Nanobody mutations against a bacterial anti-sigma factor antagonist

The only aromatic side chain at this site on the target is a phenylalanine, set among greasy residues and flanked by lysines. The target is an anti-sigma factor antagonist from an uncultured Sulfurovum species. Proteins of this family help bacteria control transcription by countering anti-sigma factors.

Target sequence: MTKITQVENSKQIIVDIKRKKLDVSNMKALKDDILKVIGEENHHLIINLKEVEFIDSSGLSVLISVFKHLKTLEGSLELSALNEQPIELLEITQLDKIFTITEASN

The binder is a nanobody, a single antibody domain that makes contact mainly through three loops, CDR1, CDR2 and CDR3.

Starting nanobody: QVQLQESGGGLVQAGGSLRLSCAVSGSISGILFLDWYRQAPGKQRELVASLNFVDTAKYADSVKGRFTITRDNAKNTVYLQMNSLKPEDTAVYYCHARDLLIGARPPVAHYWGQGTQVTVSS

Structure prediction before any mutation:
């Protein structure tokens, strides 16, 4: 489940991930939801991971796929409000050097 | 399972050029990082160049401006173009891939080629 917010004075859309885990059990549904949000016009996304406490390699593959897709559209992807385990996963894979990671916007 | 095979090494005069190739089994487009390492006699293996999955390259300081890493997804091949070669570039060059391994911990797999010798004579 996701929540969508339009960022004022920006082309960016915030996608709030309303799950505690990103794994094989929800990866397909999540990917489909995000791709629908991107659609034809929303090419600059911020994925808010505040509620996400755990990501495995299946969940990470969703983020990789979304990033590649947005890159082909000359768009952008930011990941925000990462918890400890997701940060560690990105560091181990060295994807922290590729993804744009920001703090929560408050 | 990813398999890597290097080719294109050999003997070259200082100031010359050489292009290394690395044939990759399976799809190259999904691989997170494609790298070249080298190991000179009596020295530790060192990273020379790295290309990430969105084609951003990084280079060791000793080769910046002389070496270029590229890939051809249609041929599943990684290249290292080496220009202005110096005797100090003499080493065995290894192709390396870092890929996401679903279900693994850590979720990264590392694959190495057998290496190809580059000898730069003065």
């Amino acid at each position: 489940m996701t929540k969508i917010t339009q960022v004022e004075n920006s082309k960016q859309i915030i996608v709030d991930i309303k799950r505690k885990k990103l794994d094989v059990s929800n990866m397909k549904a999540l990917k489909d939801d995000i791709l629908k949000v991107i659609g034809e016009e929303n090419h600059h996304l911020i994925i808010n991971l505040k509620e996400v406490e755990f990501i495995d390699s299946s969940g990470l593959s969703v983020l990789i796929s979304v990033f590649k897709h947005l890159k082909t559209l000359e768009g952008s992807l930011e990941l925000s409000a990462l918890n400890e385990q997701p940060i560690e996963l990105l560091e181990i894979t060295q994807l922290d050097k590729i993804f744009t990671i920001t703090e929560a916007s408050n | 399972q990813v398999q890597l095979q290097e080719s294109g090494g050999g003997l070259v005069q200082a100031g010359g050029s050489l292009r290394l190739s690395c044939a990759v089994s399976g799809s190259i487009s999904g691989i997170l990082f494609l790298d070249w390492y080298r190991q000179a006699p009596g020295k530790q293996r060192e990273l020379v160049a790295s290309l990430n999955f969105v084609d951003t390259a990084k280079y060791a300081d000793s080769v910046k401006g002389r070496f270029t890493i590229t890939r051809d997804n249609a041929k599943n091949t990684v290249y290292l173009q080496m220009n202005s070669l110096k005797p100090e570039d003499t080493a065995v060059y290894y192709c390396h891939a870092r890929d996401l391994l679903i279900g693994a911990r850590p979720p990264v797999a590392h694959y190495w080629g057998q290496g190809t010798q580059v000898t730069v004579s003065s």

Numbering runs sequentially along each chain shown, not by an antibody scheme. The target's aromatic residue is Phe67, with Lys68 and Lys71 beside it and Ile64, Leu95 and Ile98 nearby. In the starting model, the binder's CDR2 residue Phe53 covered much of this patch, helped by its neighbours Asn52 and Val54. Phe33 in CDR1 lay against the target's Gln94 and Ile98. CDR3 reached a different area, around the target's Ser57, Leu89 and Thr93.

Structures and outcomes alike were computed from predicted complexes judged at their interfaces; nothing here was measured. Each mutant carried two mutations and was compared with the incumbent, the best design so far. It took over only if its modelled interface improved; otherwise both mutations were dropped.

1. The first mutant combined N52V in CDR2 with I102Y in CDR3. The modelled interaction became far weaker, and the incumbent stayed. Asn52 had rested against the target's Ile98, and Ile102 against its Ser57. The mutant gave no dependable placement of the binder, so its new contacts cannot be read. One possible reason is size: tyrosine is much bulkier than isoleucine and may have fitted poorly beside Ser57.

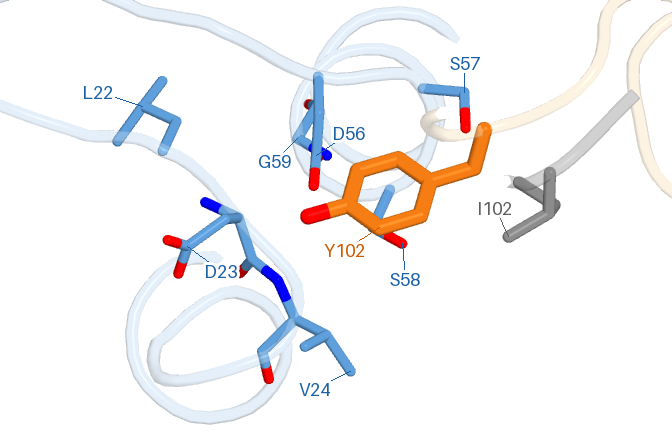
I102Y in CDR3, with the old side chain in gray, the new one in orange and target residues, including Ser57 and Ser58, in blue. Each close-up shows one of several predicted models, with close polar atoms joined by dashes; the description keeps to bonds found in a majority of the models.

2. Next came F33Q in CDR1 and V54W in CDR2. The modelled interface deteriorated sharply. Phe33 had packed against the target's Gln94 and Ile98, while Val54 had touched Phe67 and Lys71. Once again the prediction offered no trustworthy pose. Glutamine gave up an aromatic, nonpolar surface next to Ile98, which probably hurt, although the much larger tryptophan could equally have been at fault.

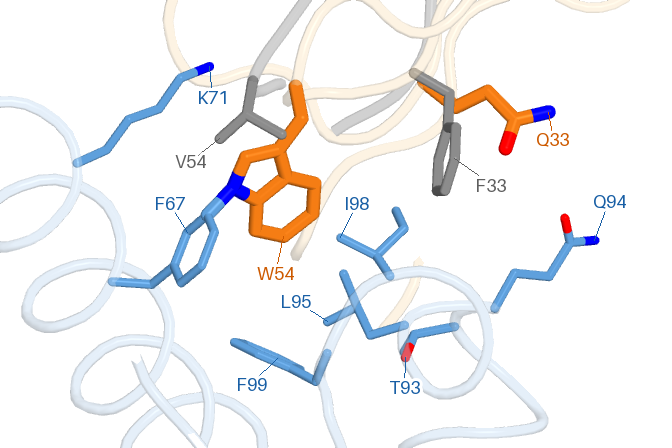
V54W and F33Q, shown with target residues including Phe67, Lys71, Gln94 and Ile98.

3. This mutant paired N52D in CDR2 with L100F in CDR3. Its modelled interaction was weaker than the incumbent's. Asp52 kept the contact with the target's Ile98. Leu100 had touched Ser57 and Ser61; Phe100 exchanged Ser57 for Leu60 and Ile64 while keeping Ser61. That is more greasy contact, not less, so the contacts do not explain the loss.

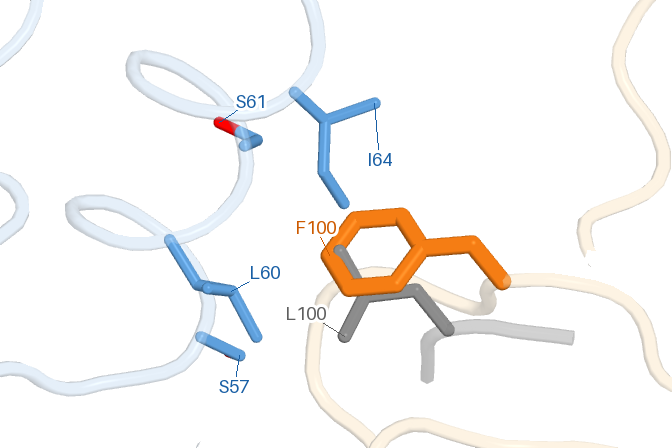
L100F, shown with the target's Ser57, Leu60, Ser61 and Ile64.

4. Two CDR3 mutations followed, R98L and V108I. The modelled interface improved, and both were carried forward. Arg98 had made a hydrogen bond to the target's Gln94; Leu98 packed against that residue instead. Ile108 kept Val108's contact with Thr93 and added Ile92. Elsewhere, Val54 gained Lys68, while Ser29 lost its backbone hydrogen bond to Lys68 and Leu100 lost Ser61. The extra nonpolar contact may have outweighed the lost hydrogen bonds, but the two mutations were not separated.

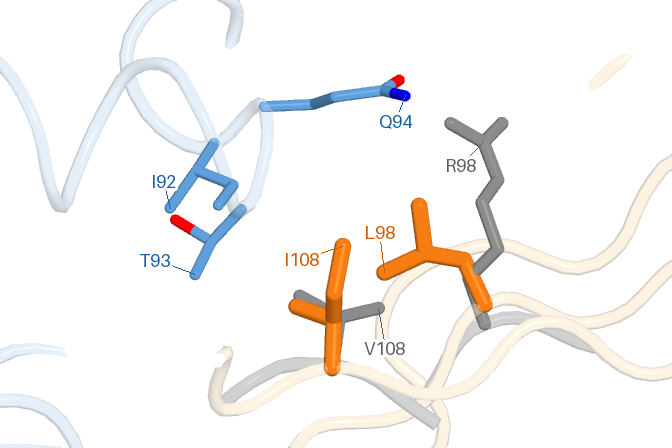
V108I and R98L, shown with the target's Ile92, Thr93 and Gln94.

5. L32F in CDR1 was tried with K58A in CDR2. The modelled interaction got much weaker. Neither original residue had done much: Leu32 only grazed the target's Ile64, Thr93 and Leu95, and Lys58 came lightly against Lys97, a residue of like charge. Removing that charge might have been expected to help, yet the model found no convincing pose. The contacts leave the result unexplained; the added bulk of Phe32 is one suspect.

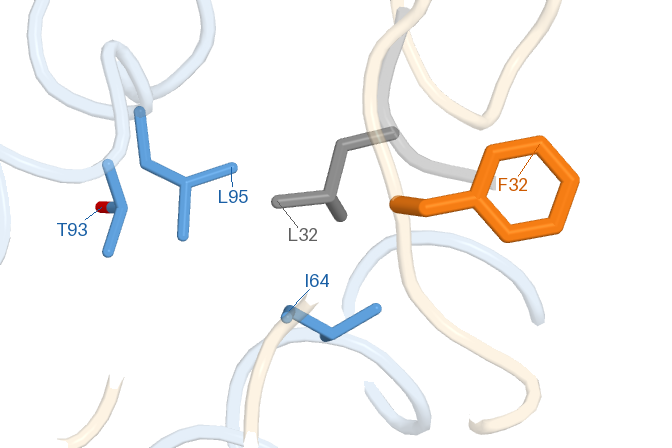
L32F, shown with the target's Ile64, Thr93 and Leu95.

6. Both mutations in this mutant fell in CDR3: L101F and G103L. The modelled interface became far worse. Leu101 had made only slight contact with the target's Ser57, but Gly103 had given it a backbone hydrogen bond. Neither Phe101 nor Leu103 held a lasting contact, although Pro107 newly packed on Ser57. Two larger side chains beside one small serine probably disturbed the loop's close approach.

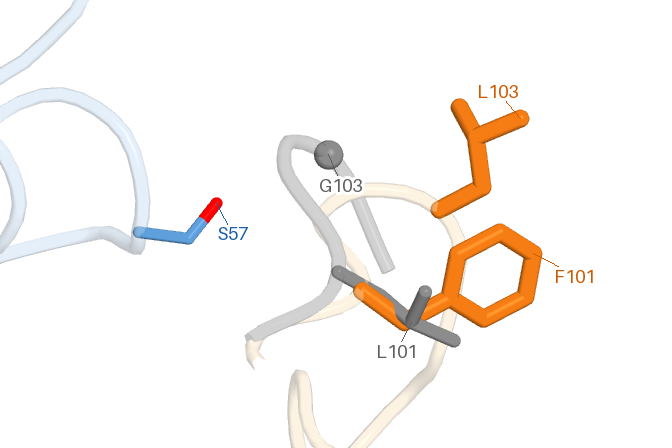
G103L and L101F, shown with the target's Ser57.

7. N52D returned, now with D99R in CDR3. The modelled interaction got stronger, and both mutations entered the incumbent. Asp52 packed on the target's Ile98 just as Asn52 had, and residue 99 had no steady target contact before or after. Elsewhere, Leu101 gained a backbone hydrogen bond to Ser57, while Val54 lost its contact with Lys68. The new hydrogen bond may have contributed, but the contacts do not show which mutation mattered.

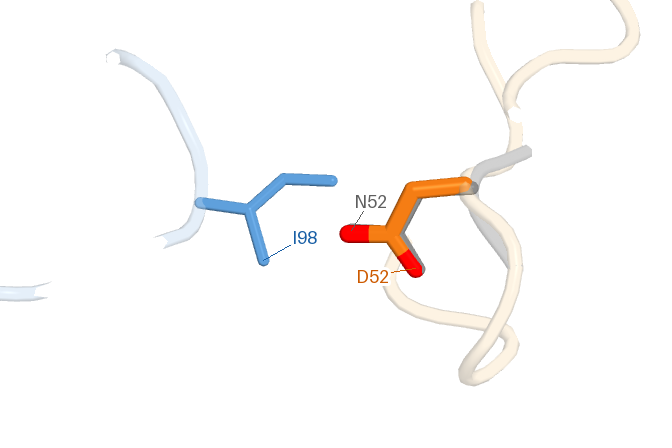
N52D, shown with the target's Ile98.

8. L98G and R105Q, both in CDR3, made up the next mutant. Its modelled interface deteriorated badly. Leu98 had packed on the target's Gln94; Gly98, with no side chain to offer, touched nothing steadily. Position 105 had no lasting target contact with either residue. Ile108 also lost its contact with Ile92. Loss of the leucine's nonpolar surface is the likeliest reason, with R105Q's share unknown.

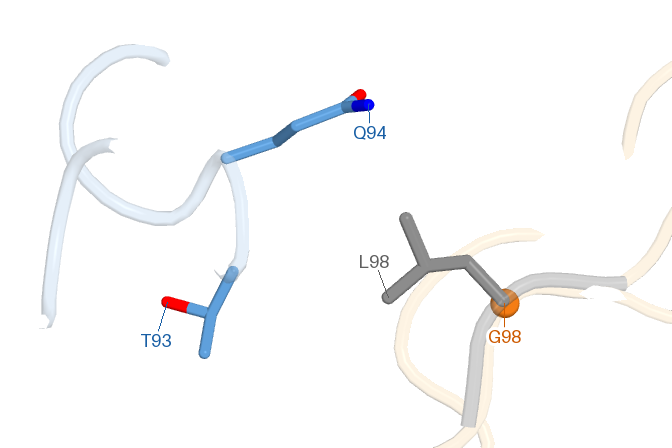
L98G, shown with the target's Thr93 and Gln94.

9. D52M in CDR2 joined R105F in CDR3. The modelled interaction turned out far weaker. Asp52 had packed on the target's Ile98, whereas Arg105 had no steady partner. No reliable pose emerged, so the fate of these contacts is unknown. Methionine is greasier than aspartate and might seem suited to Ile98, but it also removed a negative charge from a site rich in lysines, which may have counted against it.

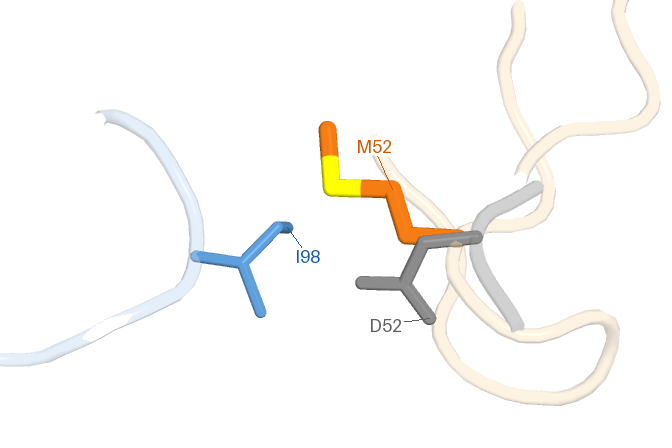
D52M, shown with the target's Ile98.

10. K58R in CDR2 was combined with I108V in CDR3, the latter restoring the starting residue. The modelled interface improved, and both mutations were kept. Lys58 had only brushed the target's Lys97; the side chain of Arg58 made a hydrogen bond to that residue's backbone. Val108 kept the packing on Thr93 but gave up Ile92. The new hydrogen bond plausibly accounts for the gain, though the pairing leaves this unproven.

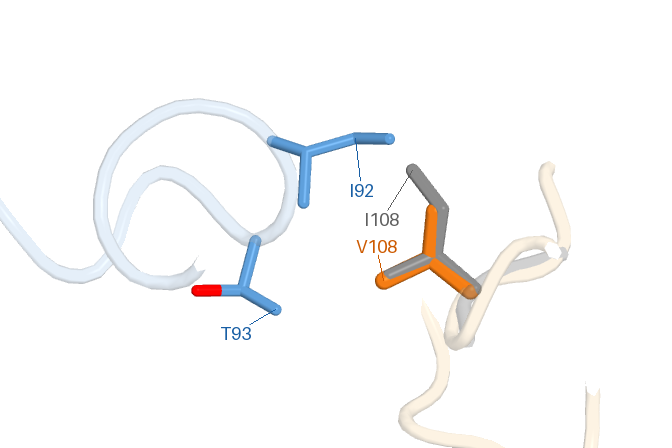
I108V, shown with the target's Ile92 and Thr93.

11. F33Y in CDR1 came with L100F in CDR3. The modelled interaction was essentially unchanged, so the incumbent stayed. Tyr33 kept Phe33's packing on the target's Gln94 and Ile98 and added a side-chain hydrogen bond to the backbone of Gln94. Phe100 kept Ser57 and added Leu60, Ser61 and Ile64. Against that, Phe53 lost Leu95, Leu101 lost its backbone hydrogen bond to Ser57, and Ile102 moved from Ser57 to Ser61. Gains and losses seem to have cancelled.

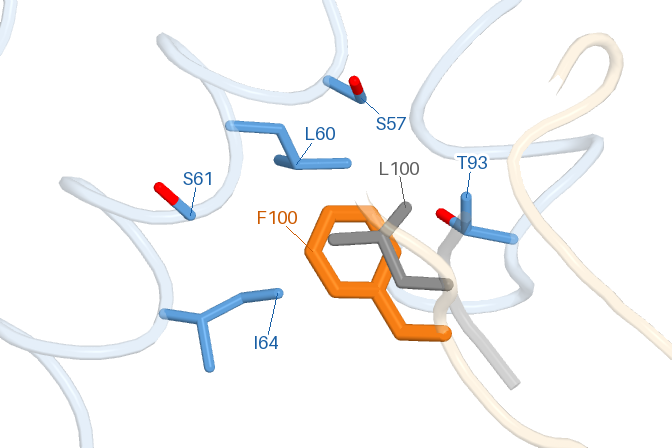
L100F, shown with target residues including Ser57, Leu60, Ser61 and Ile64.

12. This mutant carried R58Q in CDR2 and I102N in CDR3. The modelled interface got worse. Gln58 lost the hydrogen bond that Arg58 had made to the backbone of the target's Lys97. Asn102 replaced Ile102's packing on Ser57 with a hydrogen bond, and Leu100 gained Leu60. The shorter, uncharged glutamine probably could not replace arginine's contact, while the polar swap at 102 brought no visible rescue.

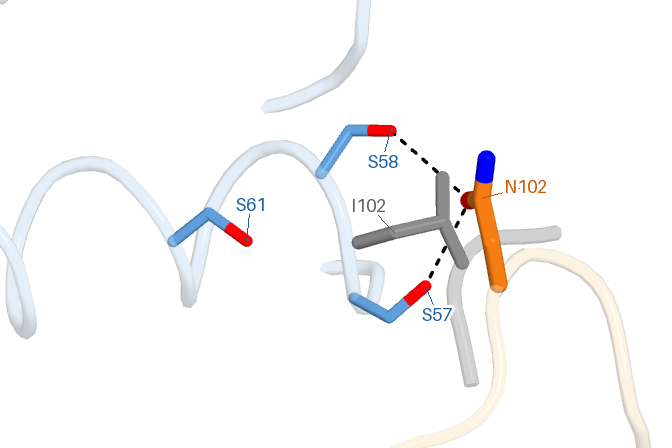
I102N, shown with the target's Ser57, Ser58 and Ser61.

13. V54L in CDR2 was tested alongside R105E in CDR3. The modelled interaction weakened. Leu54 packed on the target's Phe67, Lys68 and Lys71, exactly as Val54 had in the incumbent, and residue 105 had no steady contact either way. The listed contacts therefore give no reason for the loss.

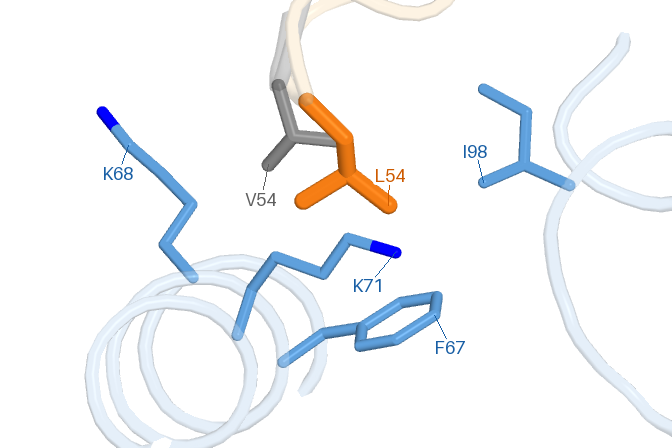
V54L, shown with the target's Phe67, Lys68, Lys71 and Ile98.

14. Two neighbours in CDR2 changed together: D52E and F53L. The modelled interface became much worse. Asp52 had packed on the target's Ile98, and Phe53 had covered Ile64, Phe67, Lys68, Leu95 and Ile98. The model no longer placed the binder with any assurance. Leucine is smaller than phenylalanine and lacks its aromatic ring, so it probably filled this broad patch less well; the longer Glu52 may also have interfered.

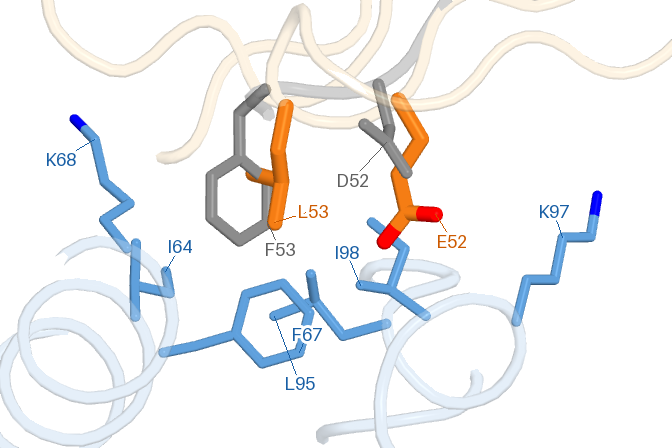
F53L and D52E, shown with target residues including Phe67, Lys68, Lys97 and Ile98.

15. V54T in CDR2 and L98V in CDR3 were tried together. The modelled interaction grew weaker. Thr54 kept the target's Phe67 and Lys71 and gained a hydrogen bond to Lys71, but lost Lys68. Val98 made only faint contact with Thr93 and Gln94, where Leu98 had packed firmly on Gln94. Valine's smaller side chain probably left that contact underfilled, though threonine's share cannot be ruled out.

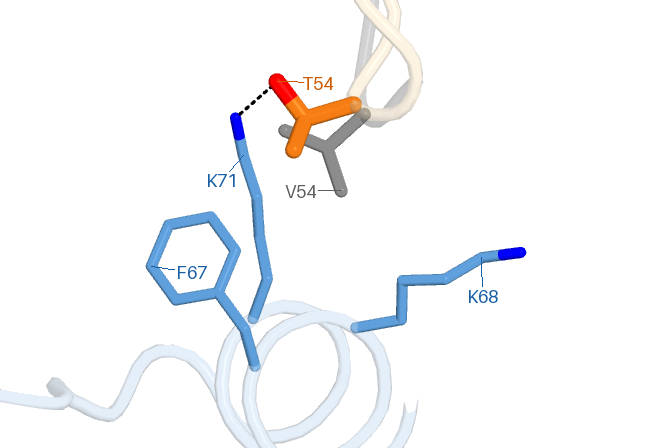
V54T, shown with the target's Phe67, Lys68 and Lys71.

16. I28T in CDR1 accompanied a second test of G103L in CDR3. The modelled interface deteriorated. Residue 28 had no steady target contact before or after. Leu103 lost the backbone hydrogen bond that Gly103 had made to the target's Ser57, and Pro107 came away from Leu89. As a bulkier residue than glycine, leucine probably kept the backbone from sitting close to Ser57.

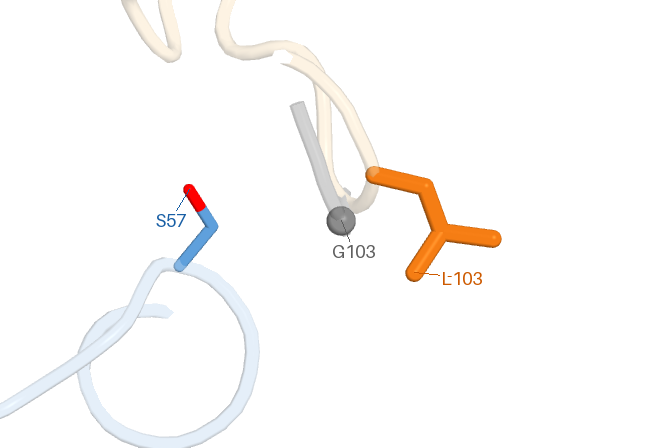
G103L, shown with the target's Ser57.

17. L98F and L100F placed two phenylalanines in CDR3. The modelled interaction became far weaker. Leu98 had packed on the target's Gln94, and Leu100 on Ser57. No believable pose came back, so nothing can be said about the new contacts. Two larger aromatic side chains so close together may have been too much for the loop to accommodate.

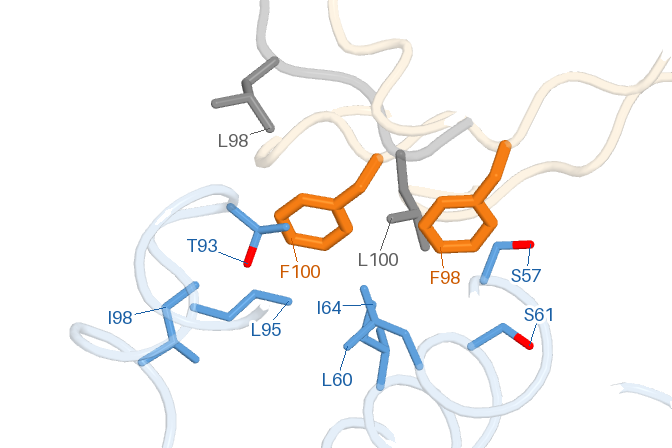
L100F and L98F, shown with target residues including Ser57, Leu60, Ile64 and Thr93.

18. T56S in CDR2 was paired with P107G in CDR3. The modelled interface got far worse. Thr56 had brushed the target's Lys71, a touch that Ser56 lost. Pro107 had packed on Leu89 and Ile92, whereas Gly107 only skimmed Ser57. Leu100 gained Leu60 and Pro106 gained Asp56, but Arg58 lost its hydrogen bond to the backbone of Lys97. Glycine removed proline's nonpolar surface and made the chain more flexible, a likely cause of the damage.

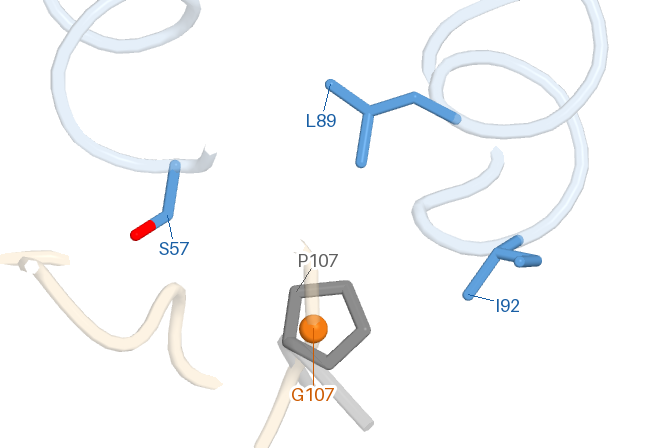
P107G, shown with the target's Ser57, Leu89 and Ile92.

The incumbent from mutant 10 therefore finished as the best design. It differs from the start by N52D, K58R, R98L and D99R, and its modelled interaction is far stronger. The predicted interface is confident, but whether it binds in reality is unknown.

Final nanobody: QVQLQESGGGLVQAGGSLRLSCAVSGSISGILFLDWYRQAPGKQRELVASLDFVDTARYADSVKGRFTITRDNAKNTVYLQMNSLKPEDTAVYYCHALRLLIGARPPVAHYWGQGTQVTVSS

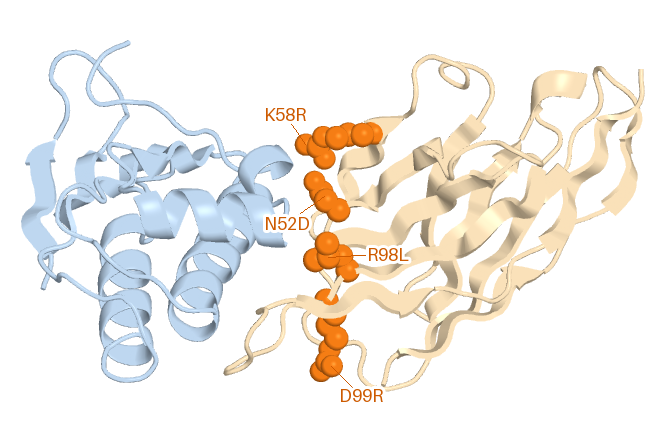
The whole final complex, with the target in pale blue, the binder in pale orange and the side chains that differ from the start as orange spheres.

What this target wants from a binder, according to the predictions, is a broad nonpolar surface with a few well-placed polar contacts. Because every mutant carried two mutations, most lessons about single positions remain tentative.

In CDR2, the predictions favor Phe53 over the target's Phe67 patch, with a compact Val54 beside it; tryptophan, leucine and threonine at 54 all appeared in weaker mutants. Asp52 suits Ile98, while valine, methionine and glutamate there all accompanied large losses. Arg58 is favored for its reach to the backbone of Lys97. In CDR1, an aromatic residue at 33 looks right, and tyrosine was tolerated.

In CDR3, the predictions favor a mid-sized, nonpolar Leu98 against Gln94: glycine, valine and phenylalanine all came with losses. Near Ser57, they favor Gly103, whose backbone makes a hydrogen bond, and Ile102 rather than tyrosine or asparagine. Leu100 is sufficient, since phenylalanine added contacts without a gain. Pro107 should stay against Leu89 and Ile92, and either valine or isoleucine can serve at 108 beside Thr93.

What to avoid is bulk crowded around Ser57, lost nonpolar surface at 53, 98 or 107, and the assumption that more contacts must mean a better predicted interface.